Q: The target is flagellar protein FliT from Thermotogales: MLNFKRKLSKVLDLTKELYEILNHMLDSDLTDEEHLKRFDEVLTLRGKILKELKDSKNVPRNLDNMRIEIENYERRIVERLRLMKEKMLKELETNSQTLEILKKYSKVFRVSDDRLKTKFDKEA

The starting antibody Fv is: VH: EVQLVESGGGLVQPGGSLRLSCAASGYTIDDGIMNWVRQAPGKGLEWVGMIDHNFGRIRYNQKFKDRFTISVDKSKNTLYLQMNSLRAEDTAVYYCARNRGNAYFSGLGYWGQGTLVTVSS VL: DIQMTQSPSSLSASVGDRVTITCRASKTISSFLAWYQQKPGKAPKLLIYSASKLESGVPSRFSGSGSGTDFTLTISSLQPEDFATYYCQQNSYTTVTFGQGTKVEIK

Computed backbone of the complex, before any changes:
């Protein structure tokens, strides 16, 4: 009973954190590797606790409000993940265009770069 | 009701060591994110470091990484800050604080009253 | 590291005035910003978290706004008990950084 309620409350807290991380990454110009790492860690821990709750035999009835709140956050997370996917695809398209421009200009300097690299590699 | 009580402050000579304690009640200290924050007299707040119990992760302000160590004693529900090689500029009130909602990217929702450390000859 | 700059460093205002304090981050912190009130001899108290969310028990005259790099704390009608120093704080990365503080004096 007490252990089940404590675990469910932790799932709610972790679910809220996932939502906040997604909102941060949607508001940023660039996706931050540290926020992605934290998102993955929180998602993994949440999944572990949910599995433990699923294996429990005695489910208290007075926790329905907390379950509903978790489900509401889960729906919002799914919506935010869809928006994040769209943002990341747009960023990849923009970066590909920038890379093509840089490739065009780097051809102007390719002979100089190759000679410098070969010289440094031999002296290193 | 979450309560945090710091202790172990006092007068210490430069080069000395001191261990601060933060006793928690109203929650289990190994279930969340705990911080140390200091404030020199008349100055602003400065983050010292944190422990995230969910992932066994400790992070420090780089300024203190080589001299200060954060640890926990689960049996006493107590957070510690071990301070070594103390200097005059380490004179401050030291607070322990817990993140709101156990979330990594949230504010510090619970604070102790602080303990004064004075480093002087 | 992310630097947090508050403006102004201090201000004087009368009871009933609208007070605005700003905080600027050196890079985007999205909405991972908190505001604290600290009275002399006391620990800081959390007012606002996630840039705009009011902590439980905090009067509704306090509000926060902003995202990205520019954030504002507003006190809509200053009260005598609001005399304090206010700090912003970010923790959108692996470290925590506070602004230098804004002292609000009543006069």
């Amino acid at each position: 009973m007490l252990n089940f309620k404590r675990k469910l409350s932790k799932v709610l807290d972790l679910t809220k954190e996932l939502y906040e991380i997604l909102n941060h990454m949607l508001d940023s110009d660039l996706t931050d590797e540290e926020h992605l790492k934290r998102f993955d860690e929180v998602l993994t821990l949440r999944g572990k606790i949910l599995k433990e709750l699923k294996d429990s035999k005695n489910v208290p009835r007075n926790l329905d409000n907390m379950r509903i709140e978790i489900e509401n956050y889960e729906r919002r997370i799914v919506e935010r993940l869809r928006l994040m996917k769209e943002k990341m695809l747009k960023e990849l398209e923009t970066n590909s265009q920038t890379l093509e421009i840089l490739k065009k200009y780097s051809k102007v300097f390719r002979v100089s770069d190759d000679r410098l690299k070969t010289k440094f590699d031999k002296e290193a | 009701e979450v309560q945090l009580v710091e202790s172990g402050g006092g007068l210490v000579q430069p080069g000395g060591s001191l261990r601060l304690s933060c006793a928690a009640s109203g929650y289990t200290i190994d279930d969340g994110i705990m911080n140390w924050v200091r404030q020199a007299p008349g100055k602003g707040l400065e983050w010292v470091g944190m422990i995230d119990h969910n992932f066994g992760r400790i992070r420090y302000n780089q300024k203190f990484k080589d001299r200060f160590t954060i640890s926990v004693d689960k049996s006493k529900n107590t957070l510690y800050l071990q301070m070594n090689s103390l200097r005059a500029e380490d004179t401050a009130v030291y607070y322990c604080a817990r993140n709101r909602g156990n979330a990594y990217f949230s504010g510090l929702g619970y604070w102790g009253q602080g303990t004064l450390v004075t480093v002087s000859s | 590291d992310i630097q947090m700059t508050q403006s102004p460093s201090s201000l004087s205002a009368s009871v009933g005035d609208r007070v605005t304090i700003t905080c600027r981050a050196s890079k985007t912190i999205s909405s991972f910003l908190a505001w604290y009130q600290q009275k002399p001899g006391k620990a800081p108290k959390l007012l606002i978290y996630s840039a705009s969310k009011l902590e439980s028990g905090v009067p509704s005259r306090f509000s926060g706004s902003g995202s990205g790099t520019d954030f504002t704390l507003t006190i809509s009608s200053l009260q005598p008990e609001d005399f304090a120093t206010y700090y912003c704080q970010q923790n959108s990365y692996t470290t925590v950084t506070f602004g230098q503080g804004t002292k609000v004096e009543i006069k």

A: However plausible they seem, all structures and binding effects here are predicted, not measured.

Q: With each chain numbered sequentially, how does heavy-chain T28S+Y104R+F105I with light-chain F32W fare?

A: Heavy-chain Y104 rests on target R38 and F105 on target I21, while T28 has no lasting contact. Light-chain F32 lies against target E20 and H24. The candidate scores below the start and has no reliable pose, so the responsible substitution is unclear.

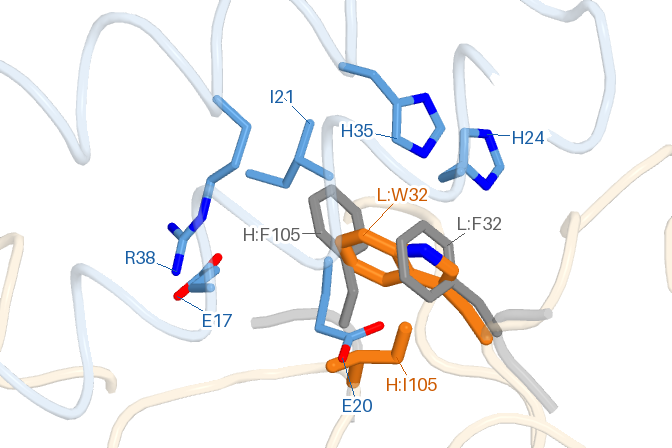
Light-chain F32W and heavy-chain F105I near target E20, I21 and H24, with old side chains gray, new ones orange and target residues blue. Dashes in these pictures mark polar contacts in a single prediction; some don't hold up in repeat predictions, and the text doesn't count them.

Q: What about heavy-chain F55L with light-chain S31L?

A: Heavy-chain F55 covers target R38, E41, V42 and L45; light-chain S31 has no regular partner. This candidate ranks lower than the start and cannot be confidently placed. Losing the broad aromatic ring is a plausible cause, though it is not isolated.

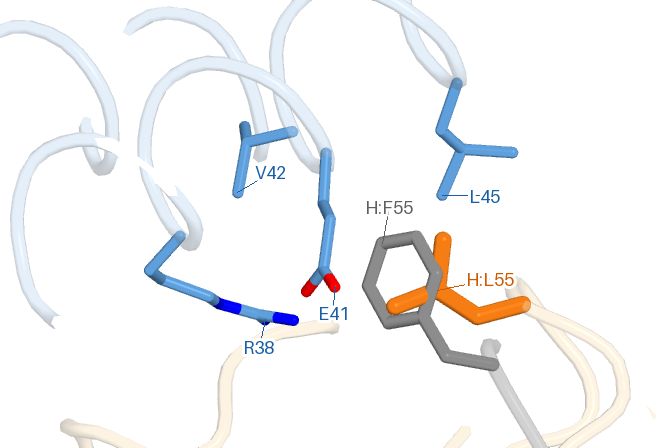
Heavy-chain F55L beside target R38, E41, V42 and L45.

Q: And heavy-chain R57I+N102G+Y104I+F105R?

A: Heavy-chain R57 forms a salt bridge with target E41, near the target's like-charged K37 and R38. Heavy-chain N102 grazes target D13 and E17, and the two rings meet target R38 and I21. The candidate scores far below the start. No dependable pose emerges, perhaps because both rings and a salt bridge disappear together.

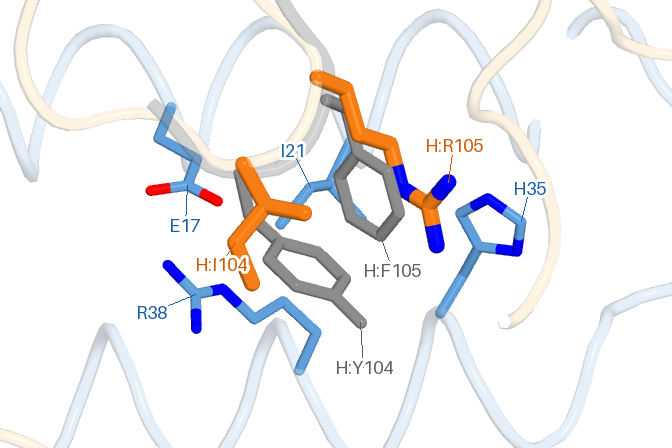
Heavy-chain Y104I+F105R overlaid on the earlier pose, near target I21 and R38.

Q: What happens with heavy-chain F105Y and light-chain Y93F?

A: The original rings touch target I21 and H35, respectively. The candidate ranks about level with the start, which is retained. Heavy-chain Y105 meets target E17, light-chain F93 meets target H35 and R38, and light-chain K53 gains a salt bridge to target E20. Keeping both positions aromatic may explain the tolerance.

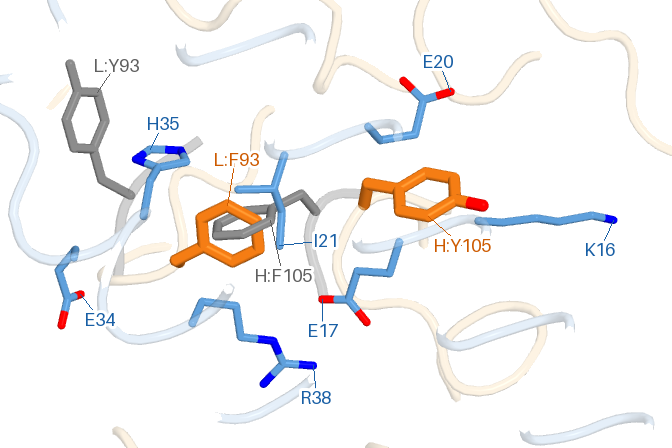
Heavy-chain F105Y and light-chain Y93F with target E17, I21, H35 and R38.

Q: How about heavy-chain G101S?

A: The glycine only brushes target D13. This substitution is predicted to be advantageous and gives the best design so far. Serine settles against target D13, and light-chain K53 pairs with target E20. A small side chain probably fills space that glycine leaves open, and may also steady the loop.

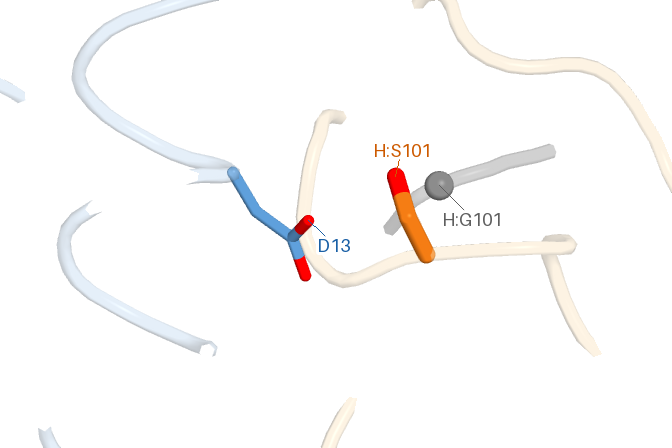
Heavy-chain G101S beside target D13.

Q: On that background, what of heavy-chain N54S+N102Y with light-chain N91L+V96F?

A: Heavy-chain N54 hydrogen-bonds to target K10 and touches target L45. Heavy-chain N102 lies against target K10 and D13, bonding to the latter through backbone and side chain. Neither light-chain residue has a steady contact. The candidate outperforms the best design so far in silico, and all four substitutions carry forward.

Heavy-chain S54 keeps the hydrogen bond, while Y102 keeps the packing and backbone bond. Light-chain S31 gains a bond to target E20, but heavy-chain D31 loses its salt bridge to target K10. These mixed changes do not clearly explain the gain.

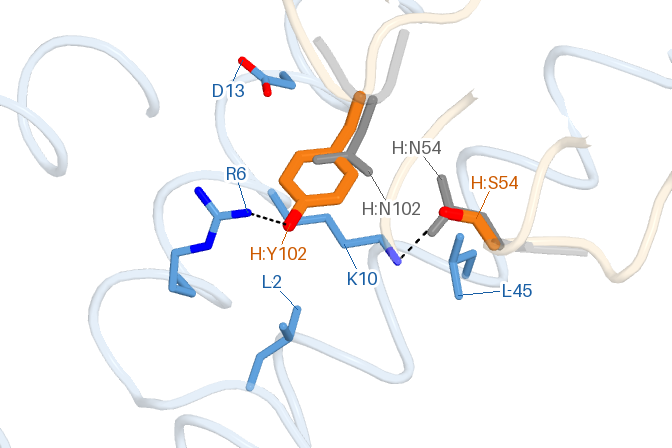
Heavy-chain N54S+N102Y near target K10, D13 and L45.

Q: What does heavy-chain D31Q with light-chain T94Y do?

A: Heavy-chain D31 forms a salt bridge with target R6, and light-chain T94 skims target E34. The pair is inferior by the score to the best design so far. Both new residues only graze those partners, and light-chain S31 loses its bond to target E20. Removing the charge opposite target R6 may be the main cost.

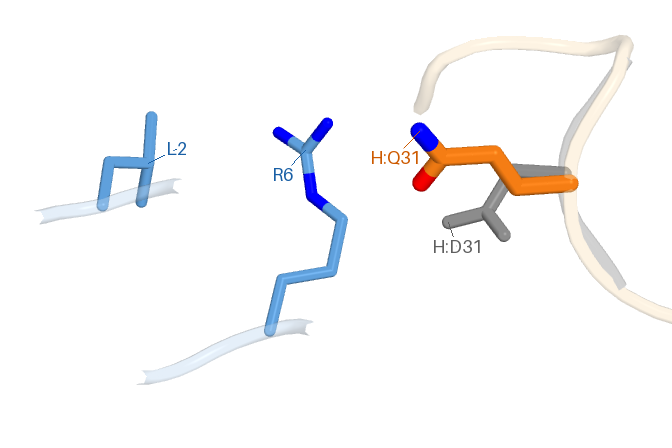
Heavy-chain D31Q with target L2 and R6.

Q: And heavy-chain D52A+F55L+R57Y with light-chain Y93N?

A: Heavy-chain D52 and R57 form salt bridges with target R38 and E41, respectively, and heavy-chain F55 lies along the same helix. Light-chain Y93 rests on target H35. This set underperforms the best design so far in silico.

The pose moves: heavy-chain L55 meets target L45 and I49, heavy-chain Y57 hydrogen-bonds to target E41, and the other new residues make little contact. These gains apparently fail to offset the lost rings and charge pairs.

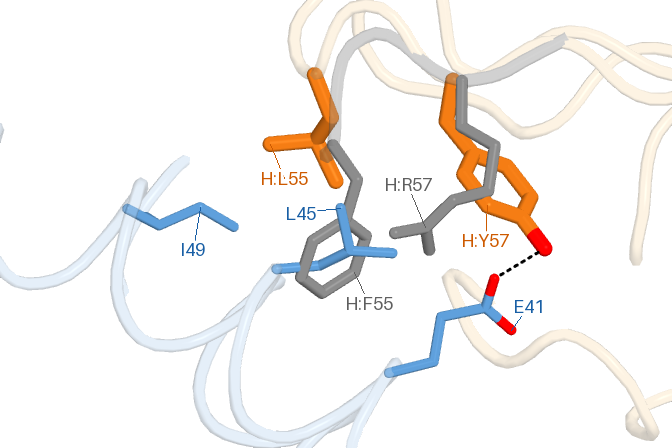
Heavy-chain F55L+R57Y near target E41, L45 and I49, with the old binder overlaid on the new pose.

Q: How does heavy-chain F55Y+Y104S fare?

A: Heavy-chain F55 contacts target R38, E41, V42 and L45, and heavy-chain Y104 leans on target R38. The candidate ranks higher and becomes the best design so far.

In a shifted pose, heavy-chain Y55 spans target L45, K48, I49 and E52, hydrogen-bonding to that glutamate. Heavy-chain S104 bonds to target E17 and R38, and heavy-chain Y102 reaches target L14 and L45. Heavy-chain D52 loses its salt bridge and S54 its hydrogen bond. The smaller serine may permit a seating that suits the tyrosines, but neither substitution can be credited alone.

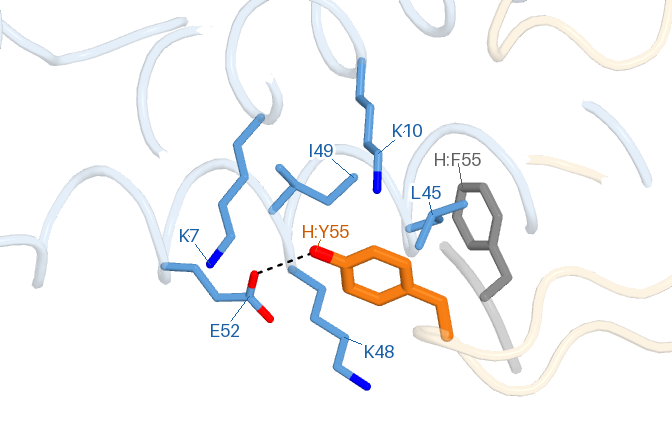
Heavy-chain F55Y near target L45, K48, I49 and E52, with the old binder overlaid on the new pose.

Q: What about heavy-chain D31M+Y55V+Y102N with light-chain Y93G?

A: Heavy-chain D31 pairs with target R6, and the two heavy-chain tyrosines cover the patch around target L45. Light-chain Y93 contacts target E34 and H35. The combination is predicted to be severely damaging relative to the best design so far. It has no trustworthy pose; removing three rings and a charge probably strips away too much interface.

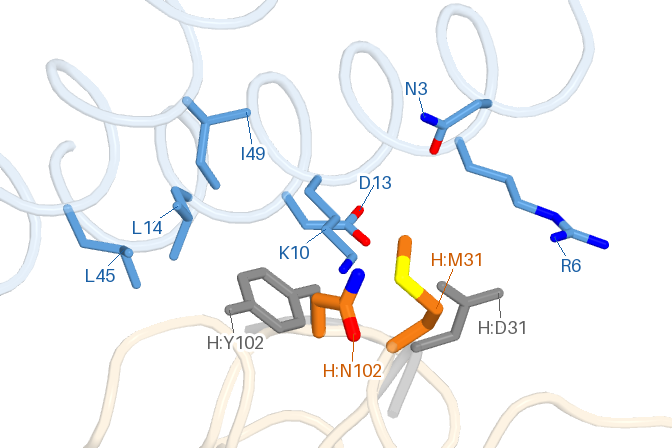
Heavy-chain D31M+Y102N overlaid on the earlier pose, near target R6, K10, D13 and L14.

Q: And heavy-chain D52E?

A: The aspartate now scarcely reaches target L45. The substitution is predicted to be tolerated, leaving the best design so far unchanged. Glutamate brushes target K10, heavy-chain D31 regains its salt bridge there, and heavy-chain Y55 loses contact with target K48. Either acid seems peripheral in this pose.

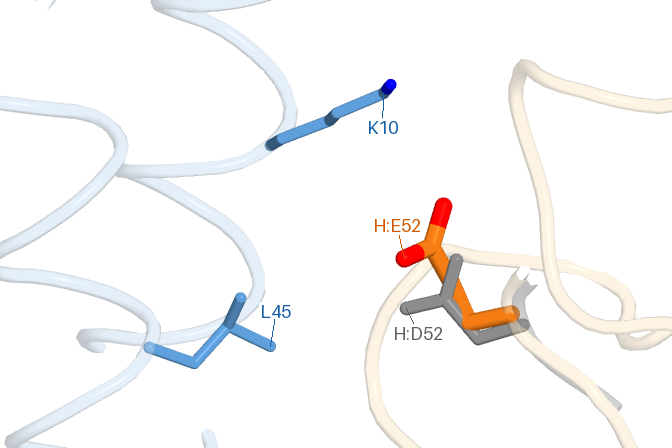
Heavy-chain D52E with target K10 and L45.

Q: What comes of heavy-chain Y55M+Y102F?

A: Heavy-chain Y55 reaches from target L45 to E52, while heavy-chain Y102 contacts target K10, D13, L14 and L45. The candidate scores below the best design so far. Methionine loses target K48 and E52, and phenylalanine loses both target leucines. New salt bridges appear elsewhere but seemingly cannot replace the tyrosines' reach.

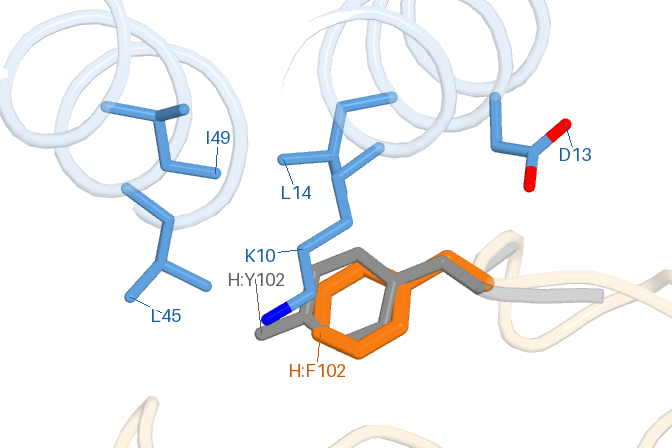
Heavy-chain Y102F near target K10, D13, L14 and L45.

Q: How about heavy-chain S101Y with light-chain L91I?

A: Heavy-chain S101 now touches target D13 only lightly, and light-chain L91 has a backbone hydrogen bond with target R38. This pair ranks lower than the best design so far. Tyrosine presses on target D13, but isoleucine hardly reaches target R38, and heavy-chain F105 leaves target E20. Either the added bulk or the branching near the backbone could disturb the loops.

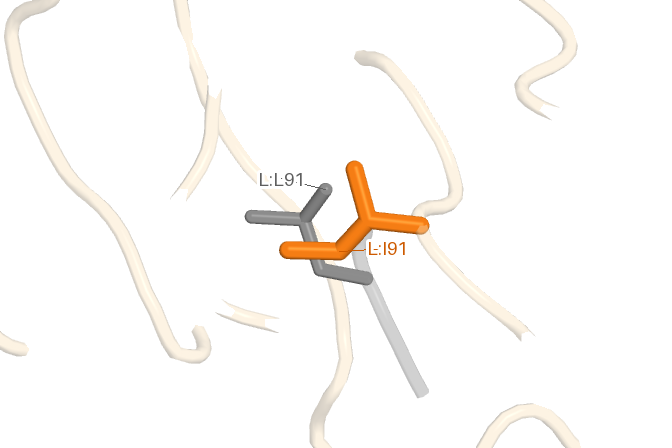
Light-chain L91I, with no target residue near enough to draw.

Q: What does heavy-chain S104A do?

A: Serine's side chain hydrogen-bonds to target E17 and R38, alongside a backbone bond to that glutamate. The candidate scores about the same as the best design so far, so serine stays. Alanine keeps only the backbone bond, suggesting that the hydroxyl adds little.

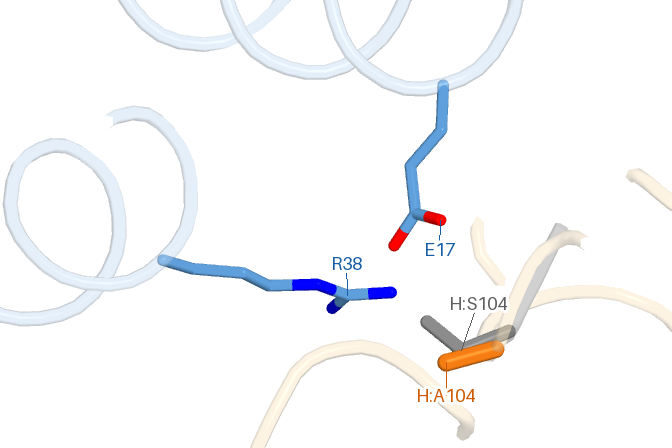
Heavy-chain S104A with target E17 and R38.

Q: Which design is best overall?

A: It carries heavy-chain N54S+F55Y+G101S+N102Y+Y104S and light-chain N91L+V96F. It scores far above the start, with a moderately confident predicted interface.

Its sequence is: VH: EVQLVESGGGLVQPGGSLRLSCAASGYTIDDGIMNWVRQAPGKGLEWVGMIDHSYGRIRYNQKFKDRFTISVDKSKNTLYLQMNSLRAEDTAVYYCARNRSYASFSGLGYWGQGTLVTVSS VL: DIQMTQSPSSLSASVGDRVTITCRASKTISSFLAWYQQKPGKAPKLLIYSASKLESGVPSRFSGSGSGTDFTLTISSLQPEDFATYYCQQLSYTTFTFGQGTKVEIK

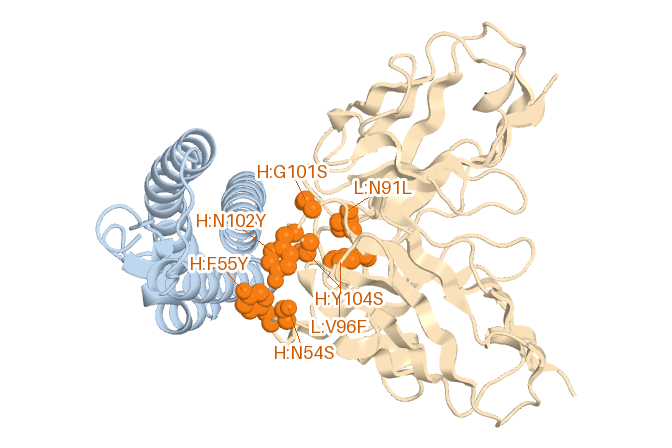
The final complex, with the target pale blue, the binder pale orange and side chains that differ from the start as orange spheres.

Q: What does this target want from a binder?

A: The predictions favor tyrosines at heavy-chain 55 and 102, covering target L14, L45 and I49 while hydrogen-bonding to nearby acids. They also favor small residues within the third heavy-chain loop: serine at 101, and serine or alanine at 104, with a backbone bond to target E17.

Around these, the favored design keeps heavy-chain D31 opposite target R6 and light-chain L91 backbone-bonded to target R38. Aromatic residues at heavy-chain 105 and light-chain 32 meet the region around target E20, and another at light-chain 93 meets target H35.

The predictions discourage replacing these rings with nonaromatic side chains, neutralizing heavy-chain D31, or combining a bulky heavy-chain 101 with light-chain I91. Those warnings come from combined substitutions, so each position's share remains uncertain.